# A nanobody against a lettuce kinase, swap by swap

The target, a non-specific serine/threonine protein kinase from Lactuca, or possibly one domain of it: MEMDMTPHENRDKSVGPIPSELGKLKSLTDFKVNNNQISGSIPPEFGNLTQLQRLDMSSNHLIGEIPKEFGKMKRVLYLSLAANQLSDGIPLKLGFCELLEVLDISKNRLNGSIPGSIGQ

The starting binder, a 120-residue nanobody: DVQLVESGGGLVQAGGSLGLSCAASGTIFKKYVMGWYRQAPGKQREMVATSLKVPILVYADSAKGRFTISRDNAKNTVYLQMNSLKPEDTAVYYCNYFAPVSDDDEAEYWGQGTQVTVSS

The predicted pose of the binder on its target:
């Protein structure tokens, strides 16, 4: 199952938060909501999307931490969270995404804090 | 247990270069993350560069364009090539090793640190 909500010439930009209930769509392979006005934090429930291959939430108004639960996405190949307002340290559990080929977390407010709190 | 052997620190003039090396030995996990952190006097330890997996590399903004992390999985070794060094790069540089123990548990190890001093 693919979900693509990126704006086109004839479609308005999406707003508001990402519903955590979308983490229940276990057959989801592609989730693209880039170039919208989406706000709020990234739902940790997206870590349950173990069939997900492509995740693109770039160019939005997302805040808060990158969820450590994303380390459970064992099939993800492409992950972009670029150009948001994400904060705090980078979860080292992203290194457990065994198939990950592309990670783009640029243009955020991420810091280099010691990740001791991430492994709790 | 994992042991980390760091090398390559020292004194260098501004604009110069240094290469750091860190080799992991002992009970090496199949999947692990290695990276470089630094701590200047009176500051919090911060991430400089992390190899989440080959080829997925993450850099702090202060390191981009000047520093290069690389990784040799056959030797369980991570390297940090530091170019165009500035006095503000003066810090103790620490090697970090991070690996899963189980789905909900992980092991983290730190090197003893190596001093990098950049004189004007």
């Amino acid at each position: 199952m693919e979900m693509d909500m990126t704006p086109h010439e004839n479609r308005d930009k999406s707003v508001g938060p990402i519903p955590s209930e979308l983490g229940k769509l276990k057959s989801l392979t592609d989730f693209k909501v880039n170039n919208n006005q989406i706000s709020g934090s990234i739902p940790p429930e997206f870590g349950n999307l173990t069939q997900l291959q492509r995740l693109d939430m770039s160019s939005n108004h997302l805040i808060g931490e990158i969820p450590k639960e994303f380390g459970k996405m064992k099939r993800v190949l492409y992950l972009s969270l670029a150009a948001n307002q994400l904060s705090d340290g980078i979860p080292l559990k992203l290194g457990f995404c065994e198939l990950l080929e592309v990670l783009d977390i640029s243009k955020n407010r991420l810091n280099g804090s010691i990740p001791g709190s991430i492994g709790q | 247990d994992v042991q980390l052997v760091e090398s390559g620190g020292g004194l260098v003039q501004a604009g110069g270069s240094l290469g750091l090396s860190c080799a992991a030995s002992g009970t090496i996990f199949k999947k692990y993350v290695m990276g470089w952190y630094r701590q200047a006097p009176g500051k919090q330890r911060e991430m400089v560069a992390t190899s989440l997996k080959v080829p997925i590399l993450v850099y702090a903004d202060s390191a981009k364009g000047r520093f290069t992390i690389s990784r040799d999985n056959a030797k369980n070794t991570v390297y940090l090539q530091m170019n165009s060094l500035k006095p503000e790069d003066t810090a103790v540089y620490y090697c970090n090793y991070f690996a899963p123990v189980s789905d909900d548990d992980e092991a983290e190890y730190w090197g003893q640190g190596t001093q990098v001093t950049v004189s004007s």

The site centres on the target's short helix from Leu92 to Phe96. Around it lie loop residues, including Ile90, Glu98, Leu100, Glu101, Gly112 and Ile114, and the strand residue Leu103. Numbering runs sequentially along each chain, with no antibody scheme.

Nothing here is measured in a lab: the structures are predicted, and each effect is judged by a model's score for the interface. Every design is made from the running best and compared with it.

## CDR2 and its surroundings

The first design is V33L/L52E. The binder's Val33, in CDR1, only grazes the target's Leu92, Gly95 and Phe96, while its Leu52, in CDR2, rests on Leu92 and Gly95. The pair is far inferior by the score and is dropped. The model cannot place this binder with confidence. Burying a carboxylate against a nonpolar surface is a plausible cause, though the two swaps cannot be separated.

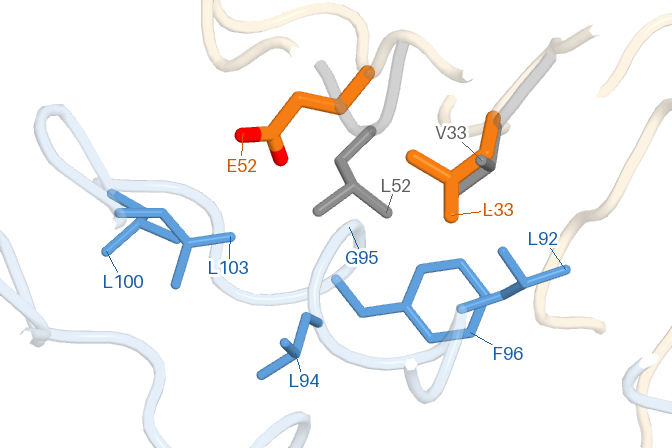
V33L/L52E laid onto the earlier pose near target Leu92, Gly95 and Phe96, with old side chains gray, new ones orange and target residues blue. Only one of the repeated predictions is pictured each time, with dashes for its possible hydrogen bonds; some don't hold up in repeat predictions, and the text doesn't count them.

K53Y replaces a CDR2 lysine that hydrogen-bonds to the backbone of the target's Glu98 and Leu100. It is predicted to bind worse, so Lys53 stays. The tyrosine lies against the target's Phe96 and Glu98, and the pose shifts: the binder gains contacts around the helix but loses framework contacts with Gly112 and Ile114. The ring apparently cannot replace an amine that donates to backbone carbonyls.

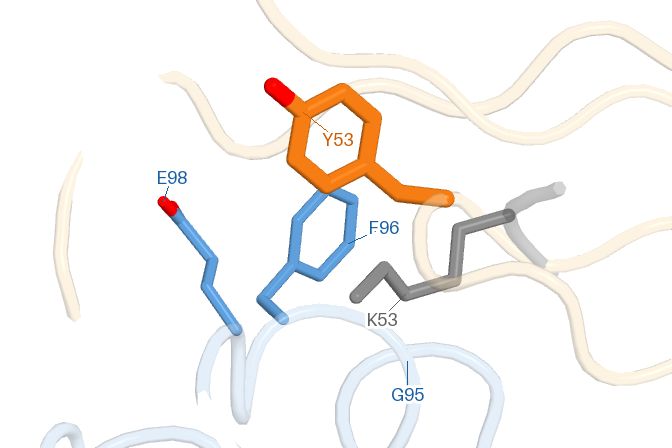
K53Y beside target Gly95, Phe96 and Glu98, with the old binder laid onto the new pose.

## Around the target's helix

In CDR3, P100K replaces a proline that leans on the target's Phe96. This design outperforms in silico and becomes the running best. The lysine still touches Phe96, and the binder's Lys53 picks up contact with Glu98. Yet the new charge sits close to the target's Lys74, which should repel it, so the contacts don't readily explain the gain.

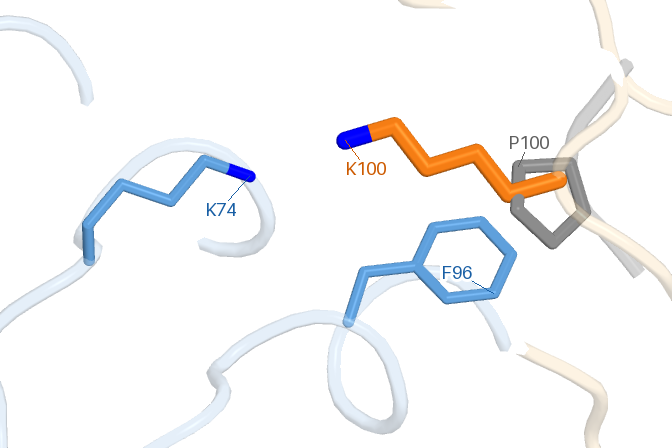
P100K with target Lys74 and Phe96.

V33L/I56L pairs the leucine at 33 with a swap at CDR2's Ile56, which lies against the target's Glu101 and Leu103. The model finds it far less likely to bind, and neither swap is kept. Leu33 presses on the target's Leu92, Gly95 and Phe96, Leu56 touches Leu100 instead of the old partners, and the binder's Glu106 loses Phe96. Crowding at the helix or a poorer fit at 56 could be responsible.

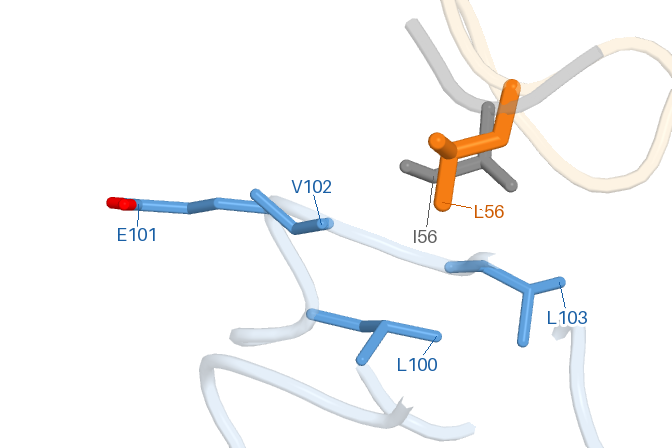
I56L among target Leu100, Glu101, Val102 and Leu103.

The binder's Phe98, in CDR3, spans the target's Leu92, Lys93 and Phe96. Swapping it in F98L is expected to hurt, and the phenylalanine stays. Leucine reaches Leu92 and Phe96 but not Lys93. Although the binder's Val33 gains contact with Phe96, the smaller side chain probably covers the helix less well than a flat ring.

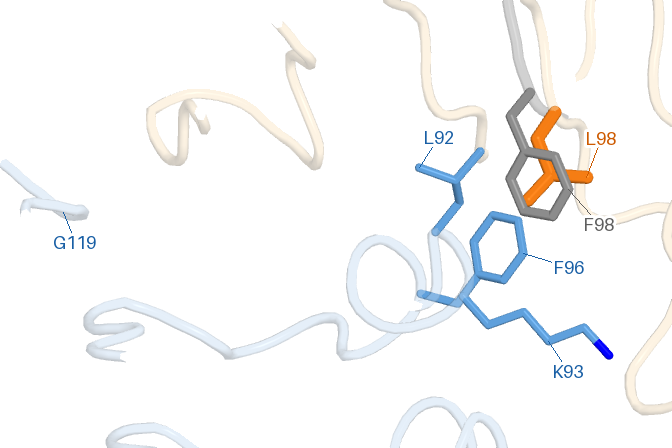
F98L with target Leu92, Lys93, Phe96 and Gly119.

F98A cuts the same ring back to a methyl group. Predicted binding is far worse, and the swap is discarded. No reliable pose emerges, which suggests that the ring's cover of the helix is a main support of the complex.

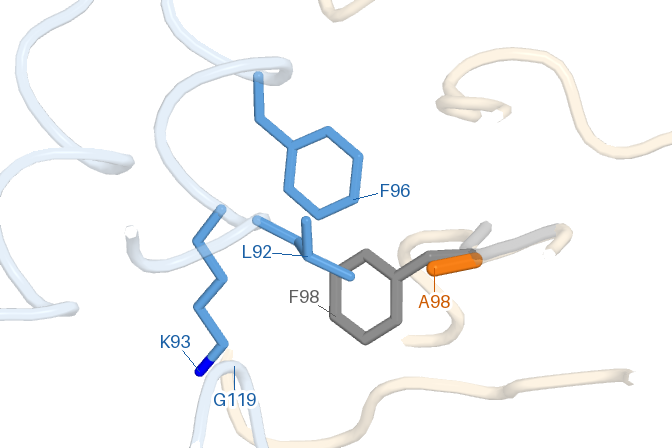
F98A laid onto the earlier pose, near target Leu92, Lys93 and Phe96.

## The flanks of the site

V58E/K100R changes the binder's Val58, which sits on the target's Ile90, and its Lys100, which meets Phe96 near Lys74. The design is inferior by the score and is set aside. Glu58 touches the target's Ile90 and Ile105, while Arg100 keeps Phe96 without the close approach to Lys74. An acid between two isoleucines looks costly, but the arginine may contribute too.

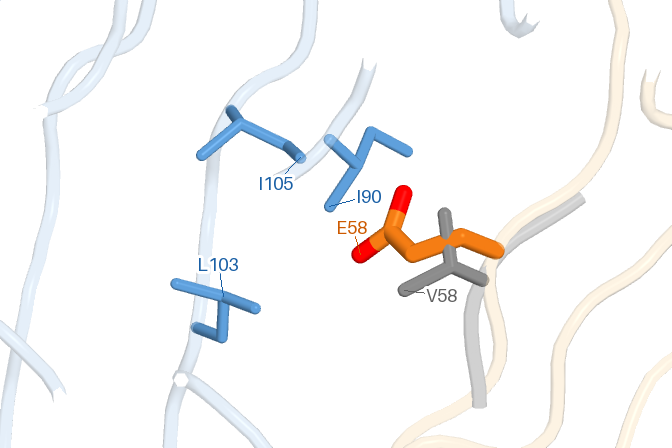
V58E beside target Ile90, Leu103 and Ile105.

T50V exchanges a hydroxyl for a methyl on a CDR2 residue that just brushes the target's Leu92. The score is essentially unchanged, and the running best keeps its threonine. Valine sits more firmly against Leu92, but that extra nonpolar contact seems to count for little.

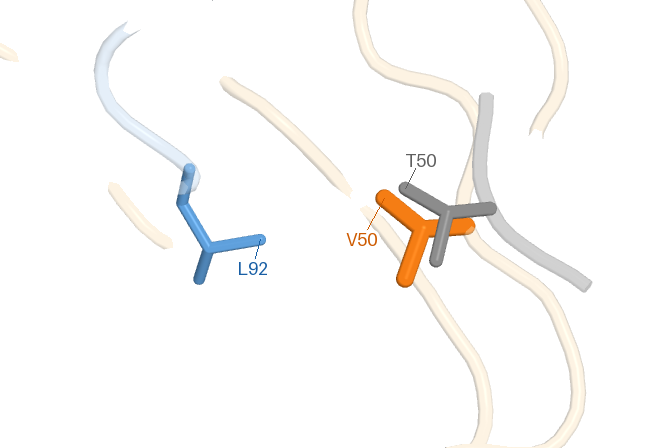
T50V next to target Leu92.

K31N/P55S alters CDR1's Lys31, which touches the target's Phe96 and Glu98 and forms a salt bridge with the latter, and CDR2's Pro55, which has no lasting contact. The pair is predicted to bind better and becomes the running best. Asn31 hydrogen-bonds to Glu98, while Ser55 stays clear of the target. The binder's Val33 now meets Gly95, and its Lys53 bonds to the backbone of Cys97 and Glu98 while lying against Leu100. Either the shorter polar side chain or a freer CDR2 loop might allow this reseating.

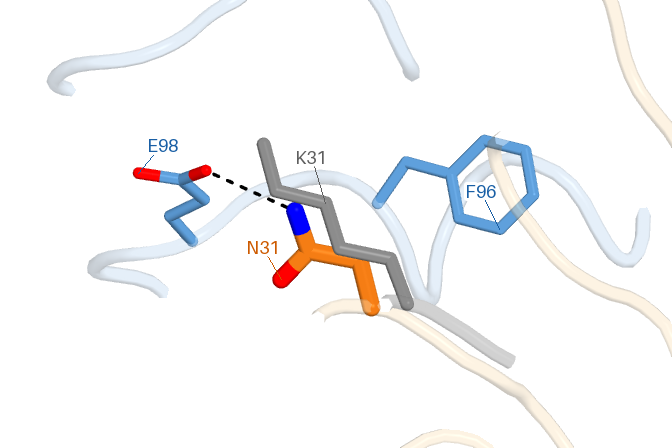
K31N with target Phe96 and Glu98.

V101I/E106S lies wholly in CDR3. The binder's Val101 has no persistent partner, whereas its Glu106 touches the target's Lys93 and Phe96 and forms a salt bridge with Lys93. The design is about as likely to bind, by the model, and is not adopted. Ile101 remains out of contact and Ser106 keeps only Phe96. The salt bridge thus looks dispensable, unless the isoleucine masks its loss.

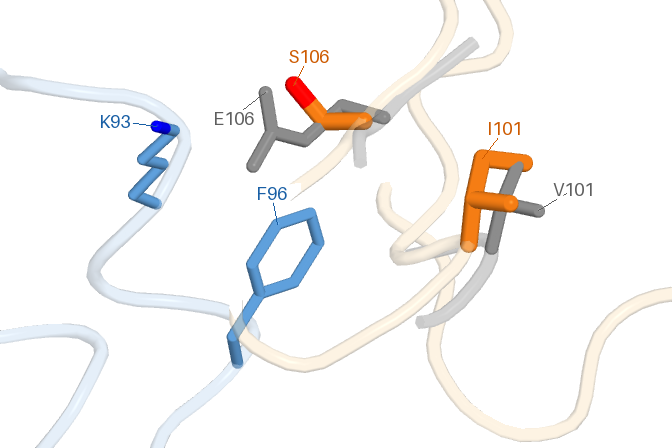
V101I/E106S near target Lys93 and Phe96.

## The nonpolar face, from strand to helix

I56L/F98E changes the binder's Ile56, now against the target's Leu100, Glu101 and Leu103, and its Phe98 on the helix. It underperforms badly in silico and is dropped. Glu98 of the binder scarcely reaches the target's Leu92 and Phe96, and the pose shifts, bringing Leu56 to Leu103, Ile114 and Ile118. Given the earlier swaps at 98, losing the ring is a likely cause, though I56L may add to it.

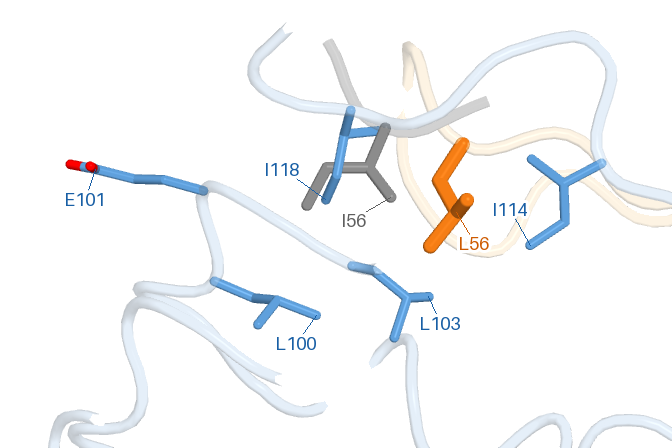
I56L with target Leu100, Glu101, Leu103, Ile114 and Ile118.

I56V shortens that same isoleucine by one carbon. It comes out about level by the score, and Ile56 remains. Valine holds the target's Leu100 and Leu103 and gives up Glu101. A beta-branched side chain reaching those leucines may be enough, although leucine at 56 has not been tested alone.

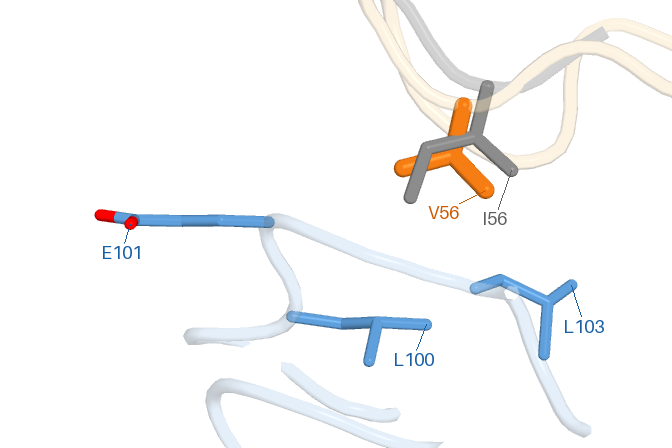
I56V beside target Leu100, Glu101 and Leu103.

L52D puts a short acid where the binder's Leu52 covers the target's Leu92 and Gly95. It is expected to hurt severely and is not kept. As with the design carrying glutamate here, the model settles on no convincing pose. This time the swap stands alone, and the likely problem is a charge that must shed water with nothing to pair with.

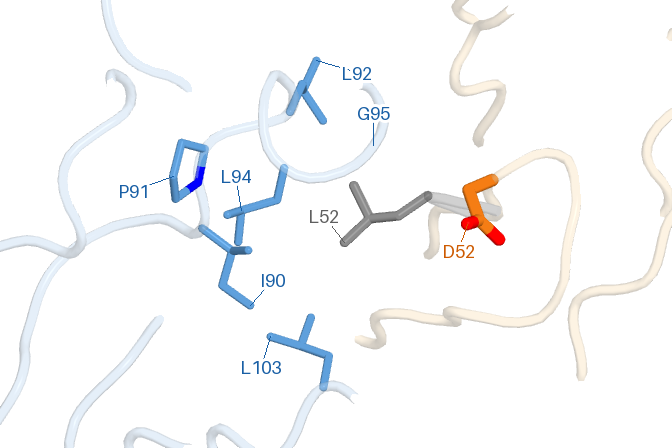
L52D laid onto the earlier pose, near target Ile90, Leu92, Leu94 and Gly95.

F98W enlarges the binder's ring over the target's Leu92, Lys93 and Phe96. The design is far less likely to bind, by the model, so Phe98 stays. Tryptophan keeps Leu92 and Phe96 but misses Lys93. Across the interface, the binder's Lys53 lets go of the Glu98 backbone and Leu100, and bonds to the Gly95 backbone. With smaller, charged and larger replacements all faring worse, this spot seems to select for phenylalanine's size and shape.

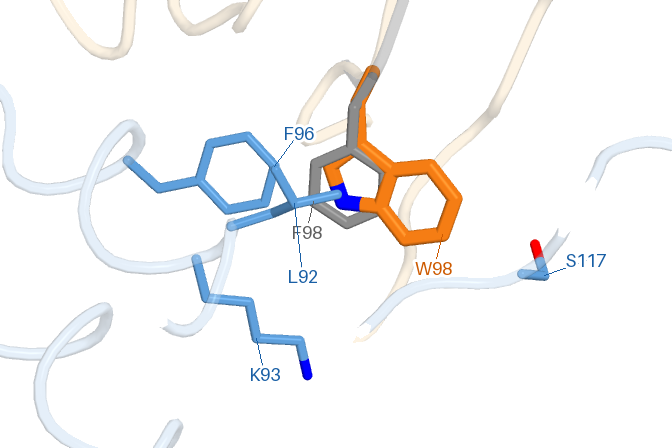
F98W with target Leu92, Lys93, Phe96 and Ser117.

L52I/E106Q moves the branch point of the binder's Leu52, over the target's Leu92 and Gly95, and neutralises Glu106, the partner of the target's Lys93. The pair is predicted to bind worse and is left behind. Ile52 only skims Leu94 and Gly95, and Gln106 retains just Phe96. Since the salt bridge was lost earlier at no apparent cost, the poorer reach of isoleucine is the stronger suspect.

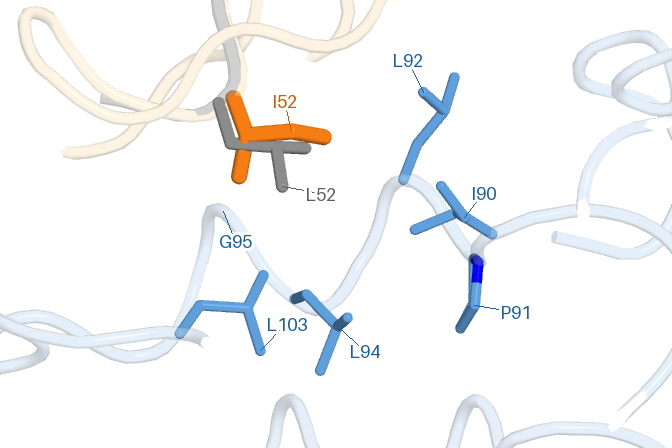
L52I among target Ile90, Leu92, Leu94, Gly95 and Leu103.

L52S makes the residue over the target's Leu92 and Gly95 small and polar, but uncharged. It is far inferior by the score, and Leu52 is retained. Again the model finds no trustworthy pose. Charge therefore cannot be the whole story at 52: the common thread appears to be loss of leucine's nonpolar fit against the helix.

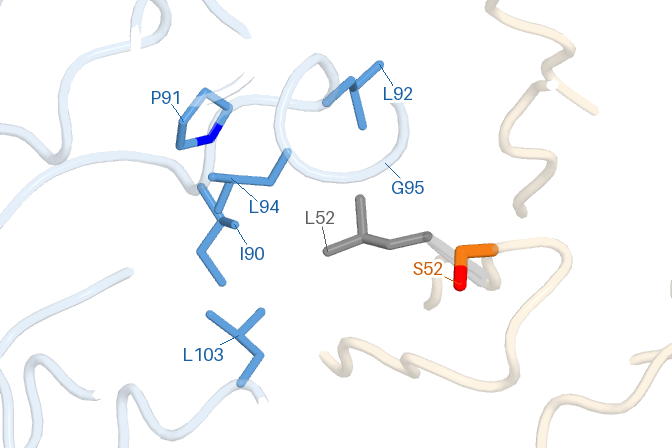
L52S laid onto the earlier pose, near target Ile90, Leu92, Leu94 and Gly95.

## Gly95, Phe96 and the loop beyond

V33P/E106S changes the binder's Val33, which rests on the target's Gly95, and its Glu106, which meets Lys93 and Phe96. This design underperforms in silico and is not carried forward. Pro33 contacts Leu92, Gly95 and Phe96, the binder's Tyr32 also reaches Phe96, and Ser106 loses Lys93. E106S was tolerated in another pairing, so proline is the likelier cause. Like Leu33, it adds contact with the helix without evident benefit, perhaps disturbing how the binder seats.

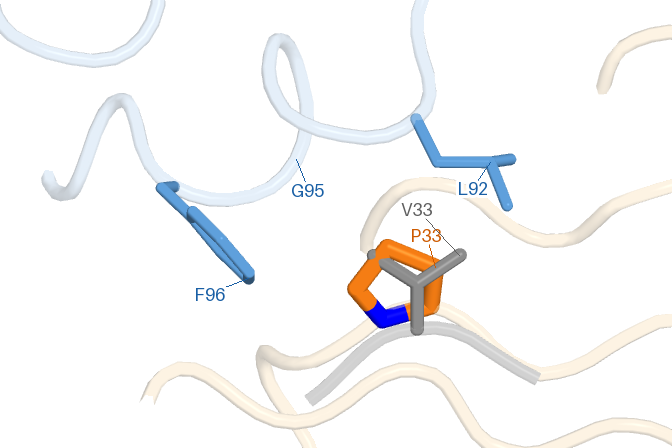
V33P against target Leu92, Gly95 and Phe96.

K53G removes the binder side chain that bonds to the backbone of the target's Cys97 and Glu98 and lies along Leu100. Binding is predicted to be much worse, so the lysine stays. Glycine makes no sustained contact, and the neighbouring Leu52 loses the target's Leu92. Together with the tyrosine result, this suggests that Lys53 fastens CDR2 to the target's loop and helps position Leu52.

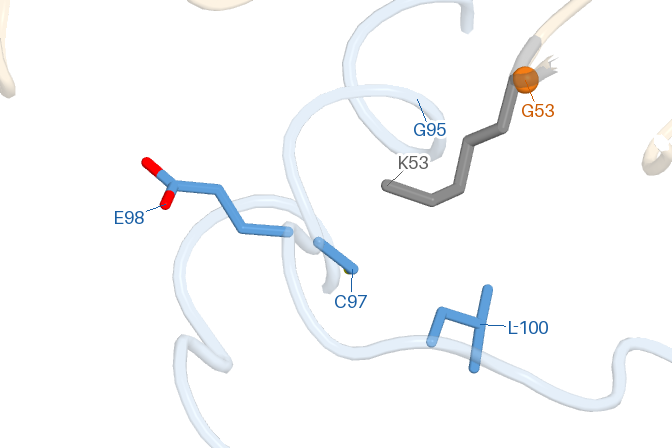
K53G near target Gly95, Cys97, Glu98 and Leu100.

K100I puts a branched, nonpolar side chain where the binder's Lys100 meets the target's Phe96. The swap is expected to hurt and is not taken up. Isoleucine still touches Phe96 and the binder's Asn31 gains it, but Val33 loses Gly95 and Glu106 loses Phe96. Proline, arginine and isoleucine all reach Phe96, so that contact alone cannot explain the preference for lysine; its slim, flexible chain may simply fit more easily.

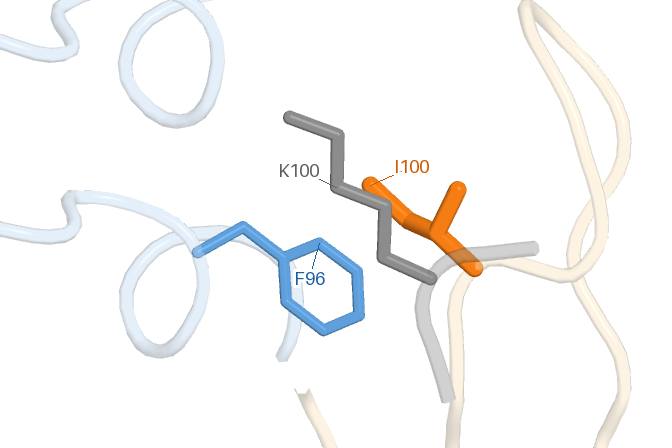
K100I beside target Phe96.

## What this target wants

The best design overall carries K31N/P55S/P100K: DVQLVESGGGLVQAGGSLGLSCAASGTIFKNYVMGWYRQAPGKQREMVATSLKVSILVYADSAKGRFTISRDNAKNTVYLQMNSLKPEDTAVYYCNYFAKVSDDDEAEYWGQGTQVTVSS

It is far superior to the start by the score, and its predicted interface is confident, though whether it really binds is unknown.

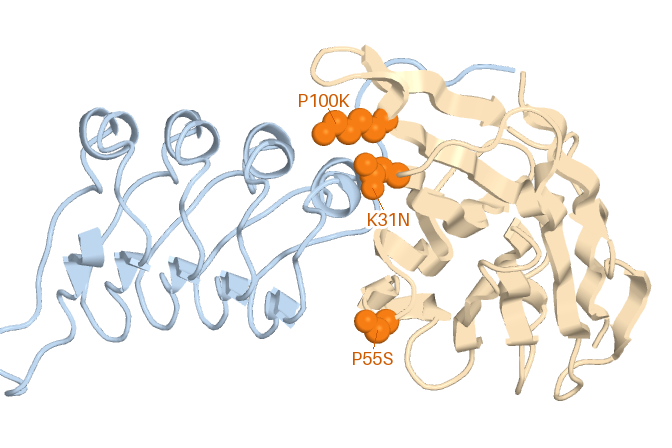
The whole final complex, with the target pale blue, the binder pale orange and side chains that differ from the start as orange spheres.

The predictions favor a binder that covers the target's helix with closely fitting nonpolar side chains: leucine at 52 over Leu92 and Gly95, and phenylalanine at 98 across Leu92, Lys93 and Phe96. Beside these, they favor lysine at 53, donating hydrogen bonds to the backbone of the target's Cys97 and Glu98. These binder positions appear to carry the interface, and every design that replaces one of them fares worse.

Around that core, the model prefers lysine at binder position 100 against the target's Phe96, and asparagine at 31 facing Glu98, the latter tested only together with serine at 55. It accepts isoleucine or valine at 56 and threonine or valine at 50. Valines at 33 and 58 look safest left alone, though that evidence comes from paired swaps. The salt bridge from the binder's Glu106 to the target's Lys93 seems optional.

The predictions argue against acids on the nonpolar face, small polar residues at 52, and either shrinking or enlarging the ring at 98. They also give no reason to add contacts for their own sake, since several designs that touch more of the helix are predicted to bind worse.